# Reading a minibinder interface on YtrA

The target is YtrA, a helix-turn-helix transcriptional repressor from Actinomycetes. Its binding site combines an N-terminal strand with neighboring helices and loops.

Target sequence: MLIILDPADNSPLYSQIVRQVIQQISAGTIRPGDRLPTAVELAETLNLNRNTVLQAYRQLRDEGWLELRRGRGTIARNPLDEPRYSRLDSLIAELTRLAQAEGISLREVTDALRKKGLA

Starting minibinder, 64 residues: SRNRRLVKQARRALEKYKDKPDKQIAPFLTEPDGSPADHVSRKPGQKELSKEDQEKLEKLEKKY

The predicted pose of the binder on its target:
């Protein structure tokens, strides 16, 4: 992982970390399953407040870009390549097939999804 | 390898930003077993790596 911080940038430092981790996972420089530094290790090396790095790592975890594993540390993930998205694609394919078979329009499907709470 | 690419990216970033000492440049390498490798960091206000960190980066370049 390569981190380049610019304290003079208008962006908060935690957001610079978040963007660069996501960019490197998306580009394949960091691969799913790669071990990342812990928040403590990163904060010490960058000479940053731990809370700044913890904020970045919490956001990355909450968005699915990293996983905290007991005894294994911090593991990179790509939420767009996870089996959850593969299952979603399969469910969408089934929904499409069923809607076509029943004569249900895209508008009707969209309205039903919004009624169930999808924005 | 991943670490070879990261070491090359770090060297390129140090050259690209040599005239921008406010930027911190820090590669984080991991050994194949998941253990951390030696770290280098060009800290804000430095034009170049410290002598110690220059030696570490050269070692990493030879290793990978």

None of these binders has been made or tested; all structures and binding effects are predictions.

The binder starts with a strand paired against target Met1 to Leu5 and a helix alongside. Each variant is compared with the parent, the best design so far.

## K23H, Q24W, I25L and G34Y

Binder Lys23 touches target Ile4 and forms a salt bridge with Asp6. Binder Gln24 hydrogen-bonds to the backbone of target Leu5, Thr45 and Leu46. Binder Ile25 rests on target Ile4, and the binder's Gly34 grazes target Arg35. With these mutations, would you expect stronger or weaker binding?

Much weaker, by prediction. No reliable pose emerges, so crowding by the large aromatic rings is only a guess.

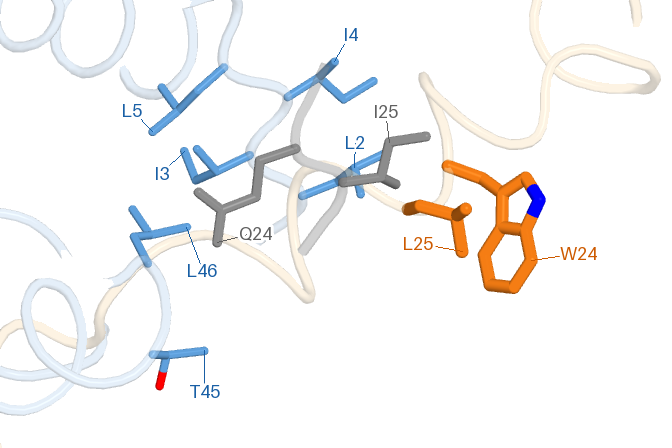
Q24W and I25L laid onto the parent's pose near target Ile4, Leu5 and Leu46, with old side chains gray, new ones orange and target residues blue. Only one of the repeated predictions is pictured each time, with dashes for its possible hydrogen bonds; a bond that most other predictions lack is treated as absent in the text.

## R2H and A13I

In the binder's first helix, Arg2 forms a salt bridge with target Asp34, while Ala13 brushes target Leu2 and Ile4. Is this variant a stronger binder than the parent?

No, it is predicted to be weaker. Its placement is uncertain, but histidine, shorter and mostly neutral, would be a poor substitute in that salt bridge.

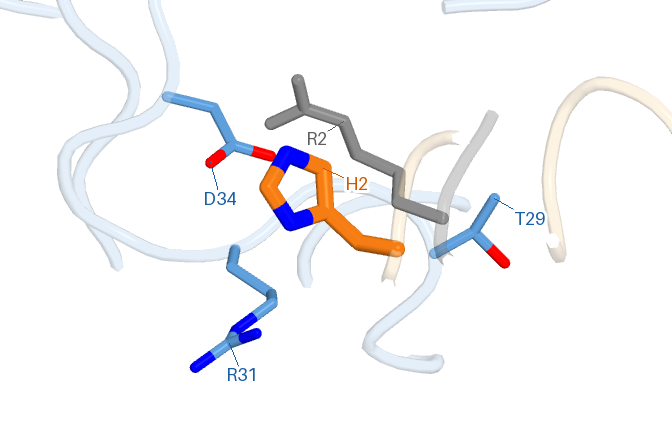
R2H beside target Thr29, Arg31 and Asp34.

## Q24H and A26P

Binder Gln24 and Ala26 pair their backbones with target Leu5 and Ile3, respectively. If the parent acquires these mutations, which way does binding move?

Sharply downward, most likely, and the pose cannot be trusted. Proline lacks the amide hydrogen used in strand pairing, which makes A26P a suspect, though histidine may contribute.

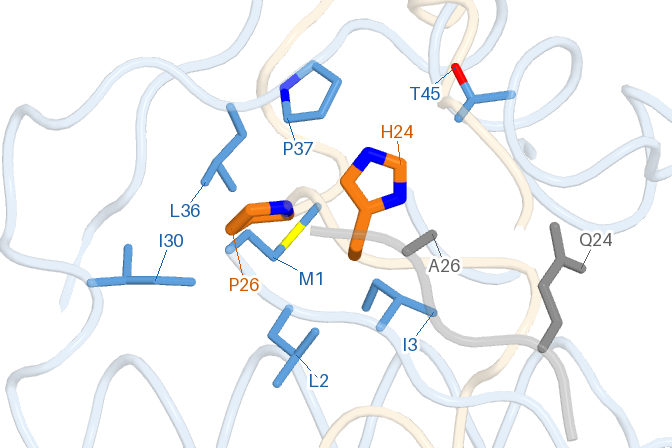
Q24H and A26P laid onto the parent's pose near target Met1, Ile3 and Thr45.

## R5M, K23R, Q24D and A26V

Binder Arg5 sits near the like-charged target Arg31, and binder Lys23 pairs with target Asp6. Binder Gln24 and Ala26 hold the target's strand. Is this variant an upgrade or a downgrade?

A predicted downgrade, with no dependable pose. Any relief of charge repulsion may be outweighed by the changes to the binder's strand.

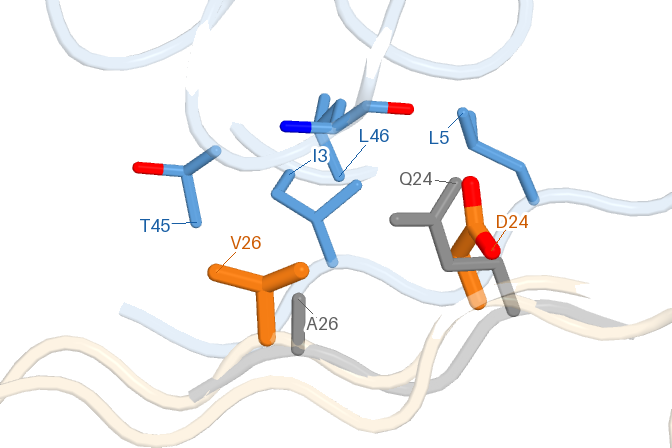
Q24D and A26V near target Ile3, Leu5, Thr45 and Leu46.

## Q24K and I25V

Binder Gln24 reaches from the strand to target Thr45 and Leu46, while binder Ile25 covers target Ile4. Would you call this variant stronger or weaker?

Weaker, the prediction says. The binder has no well-defined position, so the cause stays open, although valine offers less nonpolar surface than isoleucine.

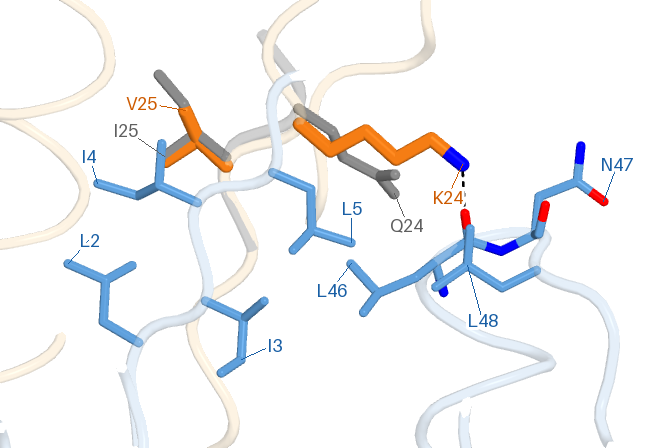
Q24K and I25V near target Ile4, Leu5 and Leu46.

## K23A, Q24V, I25W and F28L

Binder residues 23 to 25 contact target Ile4 to Asp6. Binder Phe28 nestles among target Met1, Ile3, Pro37, Leu42, Thr45 and Leu46. Does this variant bind more strongly than the parent?

No, it is predicted to be far weaker and finds no convincing pose. Leucine may underfill the ring's hydrophobic pocket, but the other mutations could matter as much.

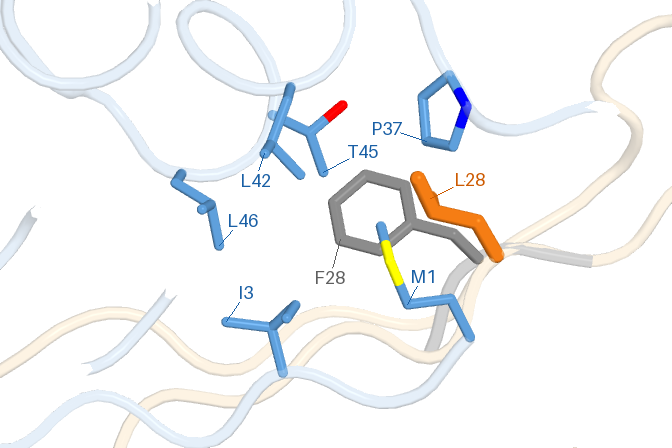
F28L laid onto the parent's pose among target Met1, Ile3, Pro37, Leu42, Thr45 and Leu46.

## Q24R and P27L

Binder Gln24 hydrogen-bonds to the backbone of target Thr45 and Leu46, and binder Pro27 lies against target Leu2. Suppose the parent takes both mutations: where does binding go?

Steeply upward, by prediction, and this variant becomes the parent. Binder Arg24 keeps the pairing with target Leu5, hydrogen-bonds to the backbone of Leu46 and Asn47, and lies along Leu46 and Leu48. Binder Leu27 only skims target Met1 and Leu2. Elsewhere, binder Ala26 meets target Leu46, while binder Phe28 leaves Ile3 and Leu46.

Arginine plausibly suits the exposed carbonyls at the end of the target's helix, and replacing proline may regularize the binder's strand. Neither mutation can be credited alone.

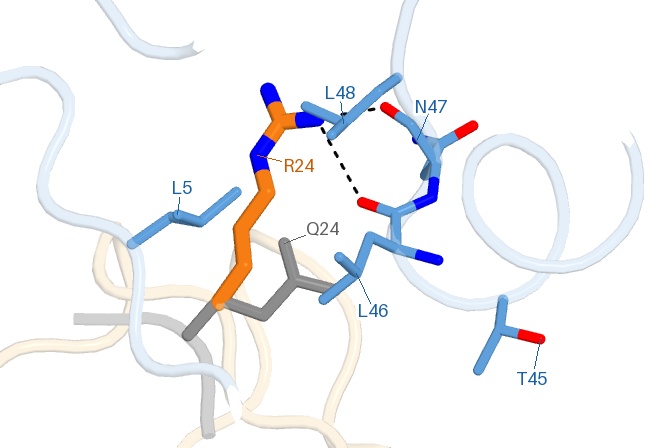
Q24R near target Leu5, Leu46, Asn47 and Leu48.

## R24V and G34Q

Binder Arg24 hydrogen-bonds to target Leu46 and Asn47, and the binder's Gly34 now makes a backbone hydrogen bond with target Arg35. For binding, is this an upgrade or a downgrade?

A large downgrade, as modelled. Binder Val24 keeps the strand pairing and touches target Leu5 and Leu46, but cannot make side-chain hydrogen bonds. Binder Gln34 loses the bond to target Arg35, and binder Pro36 loses its contact there too. Both lost anchors probably matter.

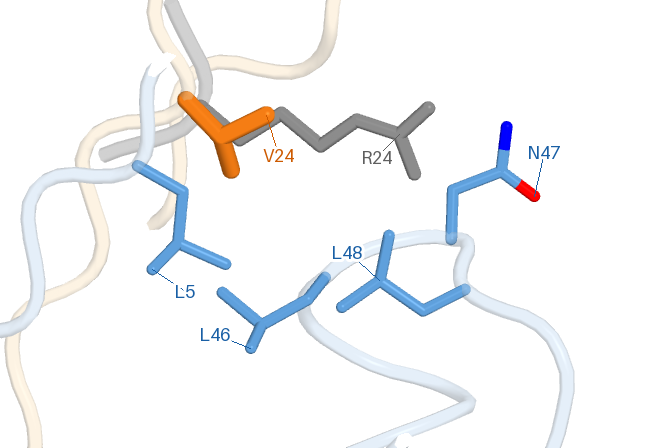
R24V near target Leu5, Leu46, Asn47 and Leu48.

## L6M and P36Q

Binder Leu6, in the helix, touches target Thr29, and binder Pro36, in a loop, leans on target Arg35. Would these mutations make a stronger or weaker binder?

A weaker one is predicted. Binder Met6 adds contact with target Met1, but binder Gln36 only brushes Arg35 and its neighbors. Proline's rigidity may help hold this loop against the target.

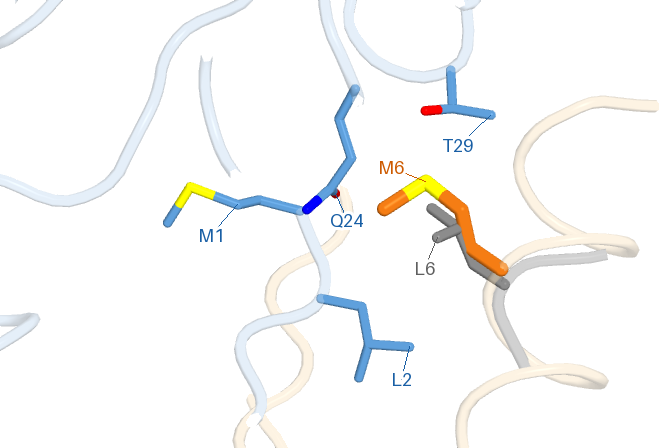
L6M near target Met1, Leu2, Gln24 and Thr29.

## D38Y and K47P

Neither Asp38, in the binder's second strand, nor Lys47, in a binder loop, stays in contact with the target. Is this variant stronger than the parent?

No, it is computed to be weaker. The new residues also stay clear of the target, so contacts do not explain the loss.

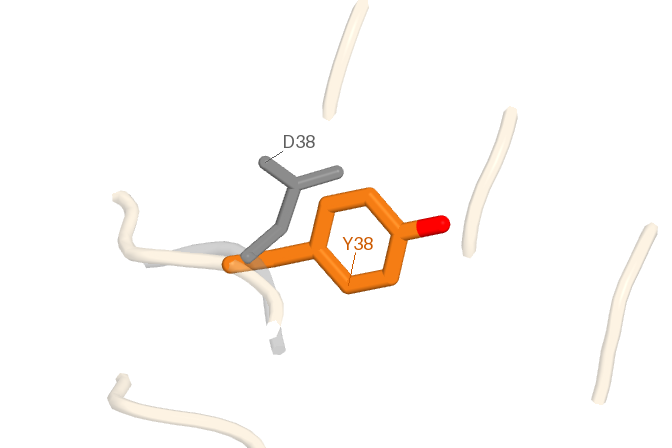
D38Y, with no target residue close enough to draw.

## R2W, Y17E, R24K and H39N

Binder Arg2 bridges to target Asp34, and binder Tyr17 covers target Ile4. Binder Arg24 holds target Leu46 and Asn47, while binder His39 grazes target Thr45. Which way would these mutations move binding?

Downward, most likely. Binder Lys24 preserves arginine's contacts, and Asn39 still grazes the target. Binder Trp2, however, trades the salt bridge for packing against target Gly28 and Arg31, and binder Glu17 lets go of Ile4. Those losses are the likelier causes.

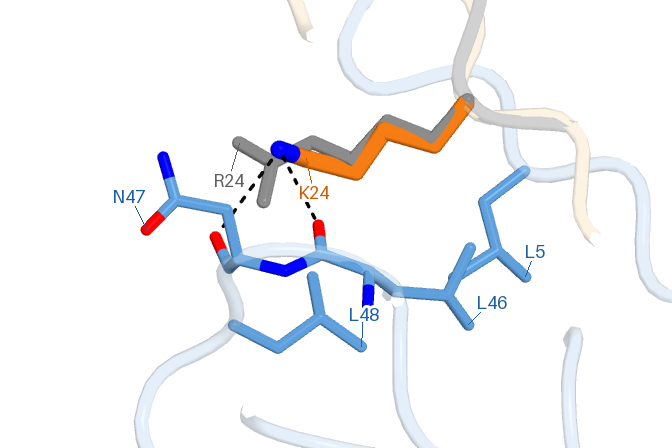
R24K near target Leu5, Leu46, Asn47 and Leu48.

## V7L, L14M, K23T and R42K

Binder Val7, Leu14 and Arg42 make no lasting target contact, whereas binder Lys23 forms a salt bridge with target Asp6. Is this an upgrade or a downgrade?

A predicted upgrade, and all four mutations pass into the new parent. Binder Thr23 gives up the salt bridge and lightly touches target Ile4 to Pro7. The other new residues stay off the target, while binder Lys43 gains contact with target Asn47. The bridge appears dispensable here, but the contacts do not clearly explain the gain.

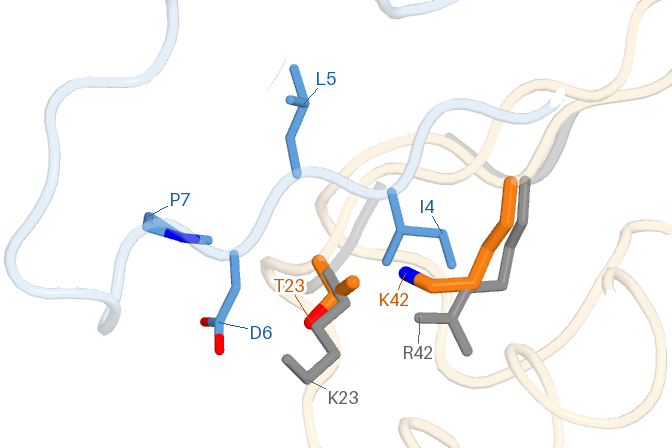
K23T and R42K, with target Ile4, Leu5, Asp6 and Pro7.

## Q9Y and L27W

Binder Gln9 brushes target Leu2, and binder Leu27 now sits against that same residue. With aromatic rings at both positions, would you expect stronger or weaker binding?

Weaker, according to the prediction. Binder Tyr9 and Trp27 meet target Leu2 much as their predecessors do, and binder Leu6 gains contact with Met1 and Leu2. The extra bulk may fit awkwardly, but the contacts show no clear cause.

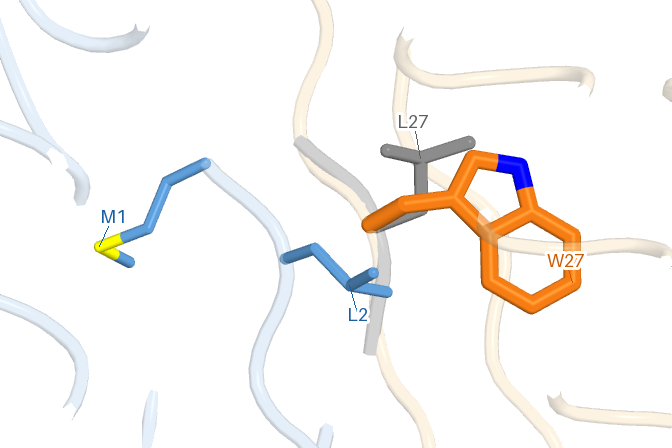
L27W beside target Met1 and Leu2.

## Q9M and K43F

Binder Gln9 lies at the fringe of target Leu2, and binder Lys43 rests on target Asn47. Does this variant bind more tightly than the parent?

No, its predicted binding is weaker. Binder Met9 sits more closely against target Leu2, and binder Phe43 spreads over target Thr45 to Asn47. More contact need not help: this polar helix end may suit lysine better than a nonpolar ring.

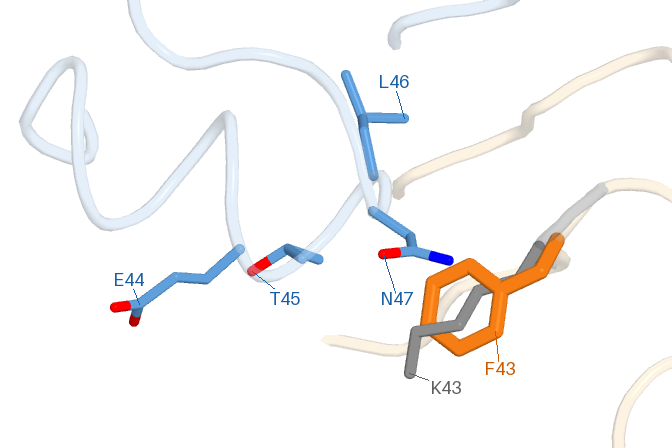
K43F near target Glu44, Thr45, Leu46 and Asn47.

## Q9D and S41H

Binder Gln9 skims target Leu2, while binder Ser41, in the second strand, hydrogen-bonds to the backbone of target Thr45. If the parent acquires both mutations, where does binding go?

Down, the prediction suggests. Binder Asp9 remains peripheral. Binder His41 touches target Thr45 without the hydrogen bond, and binder Lys43 loses target Asn47. A small hydroxyl probably fits here better than a ring.

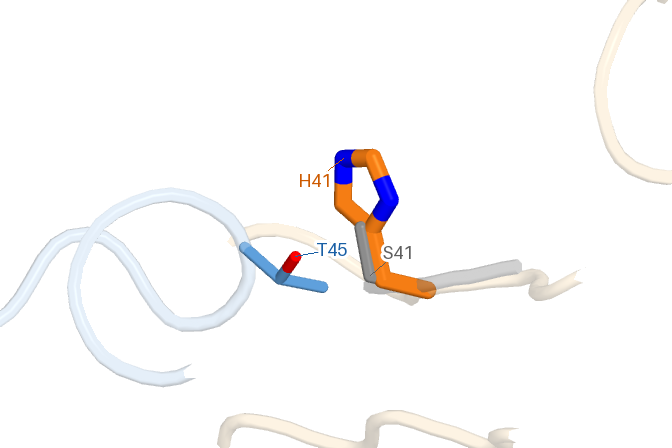
S41H beside target Thr45.

## A26T and G34A

Binder Ala26 pairs with target Ile3 and touches Leu46, and the binder's Gly34 bonds to the backbone of target Arg35. Is this variant an upgrade or a downgrade?

A large predicted downgrade. Binder Thr26 keeps the pairing, adds packing against target Ile3 and hydrogen-bonds to Thr45. Yet binder Ala34 and Pro36 both lose target Arg35. As with G34Q, the loop may need a backbone shape that favors glycine, though threonine could share the blame.

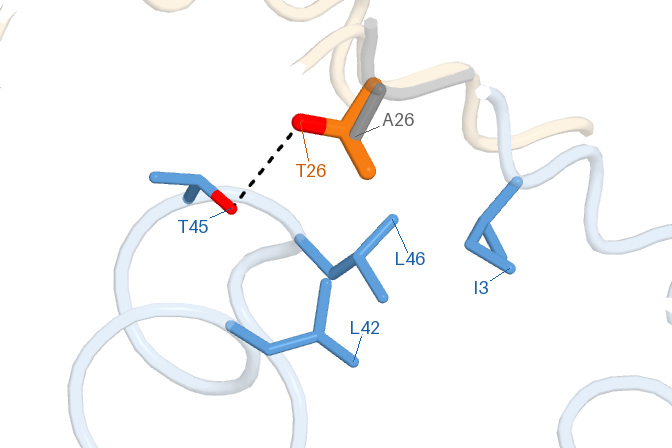
A26T among target Ile3, Leu42, Thr45 and Leu46.

## L6Q, K20E, R24Y and L27G

Binder Leu6 touches target Thr29, binder Lys20 grazes target Asp6, and binder Leu27 covers target Leu2. Binder Arg24 bonds to the backbone of target Leu46 and Asn47. Would you call this variant stronger or weaker?

Far weaker, as computed. Binder Tyr24 keeps the strand pairing and reaches target Pro7, but loses the bonds to Leu46 and Asn47. Binder Gln6 and Gly27 retain only faint contact, and Glu20 none. Lost hydrogen bonds, thinner packing and a more flexible strand may all contribute.

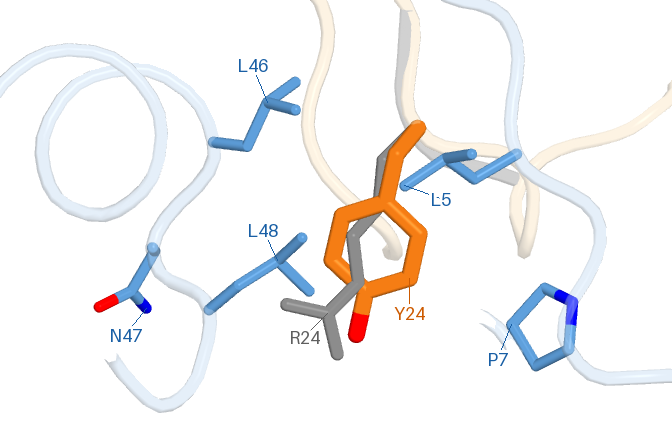
R24Y near target Leu5, Pro7, Leu46, Asn47 and Leu48.

## What YtrA wants from a binder

The best design carries V7L, L14M, K23T, Q24R, P27L and R42K. It is predicted to bind far better than the start, with a confidently modelled interface.

Final sequence: SRNRRLLKQARRAMEKYKDKPDTRIALFLTEPDGSPADHVSKKPGQKELSKEDQEKLEKLEKKY

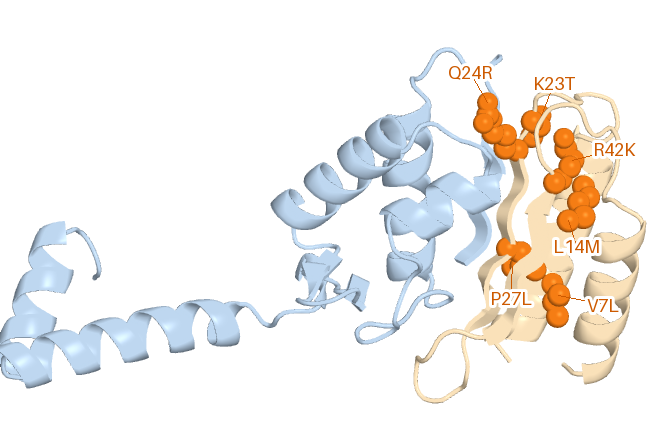
The final complex, with the target pale blue, the binder pale orange and side chains that differ from the start as orange spheres.

Because mutations always come in groups, preferences at single positions are inferences. The predictions favor a binder strand whose residues 24, 26 and 28 pair with target Leu5, Ile3 and Met1. Binder position 24 suits a long hydrogen-bond donor that reaches the backbone of target Leu46 and Asn47. Arginine appears in the best design; lysine can make the same contacts, but neither variant carrying it improves. The binder also favors small Ala26, aromatic Phe28 against target Pro37 and Leu42, and nonpolar cover from Ile25, Tyr17 and Leu27 over target Ile4 and Leu2.

Around that core, the predictions favor binder Arg2 for target Asp34, binder Gly34 and Pro36 for target Arg35, binder Ser41 for target Thr45, and binder Lys43 for target Asn47. They argue against proline or glycine in the pairing strand, any replacement of the binder's Gly34, and added bulk that gains contact at the expense of backbone hydrogen bonds.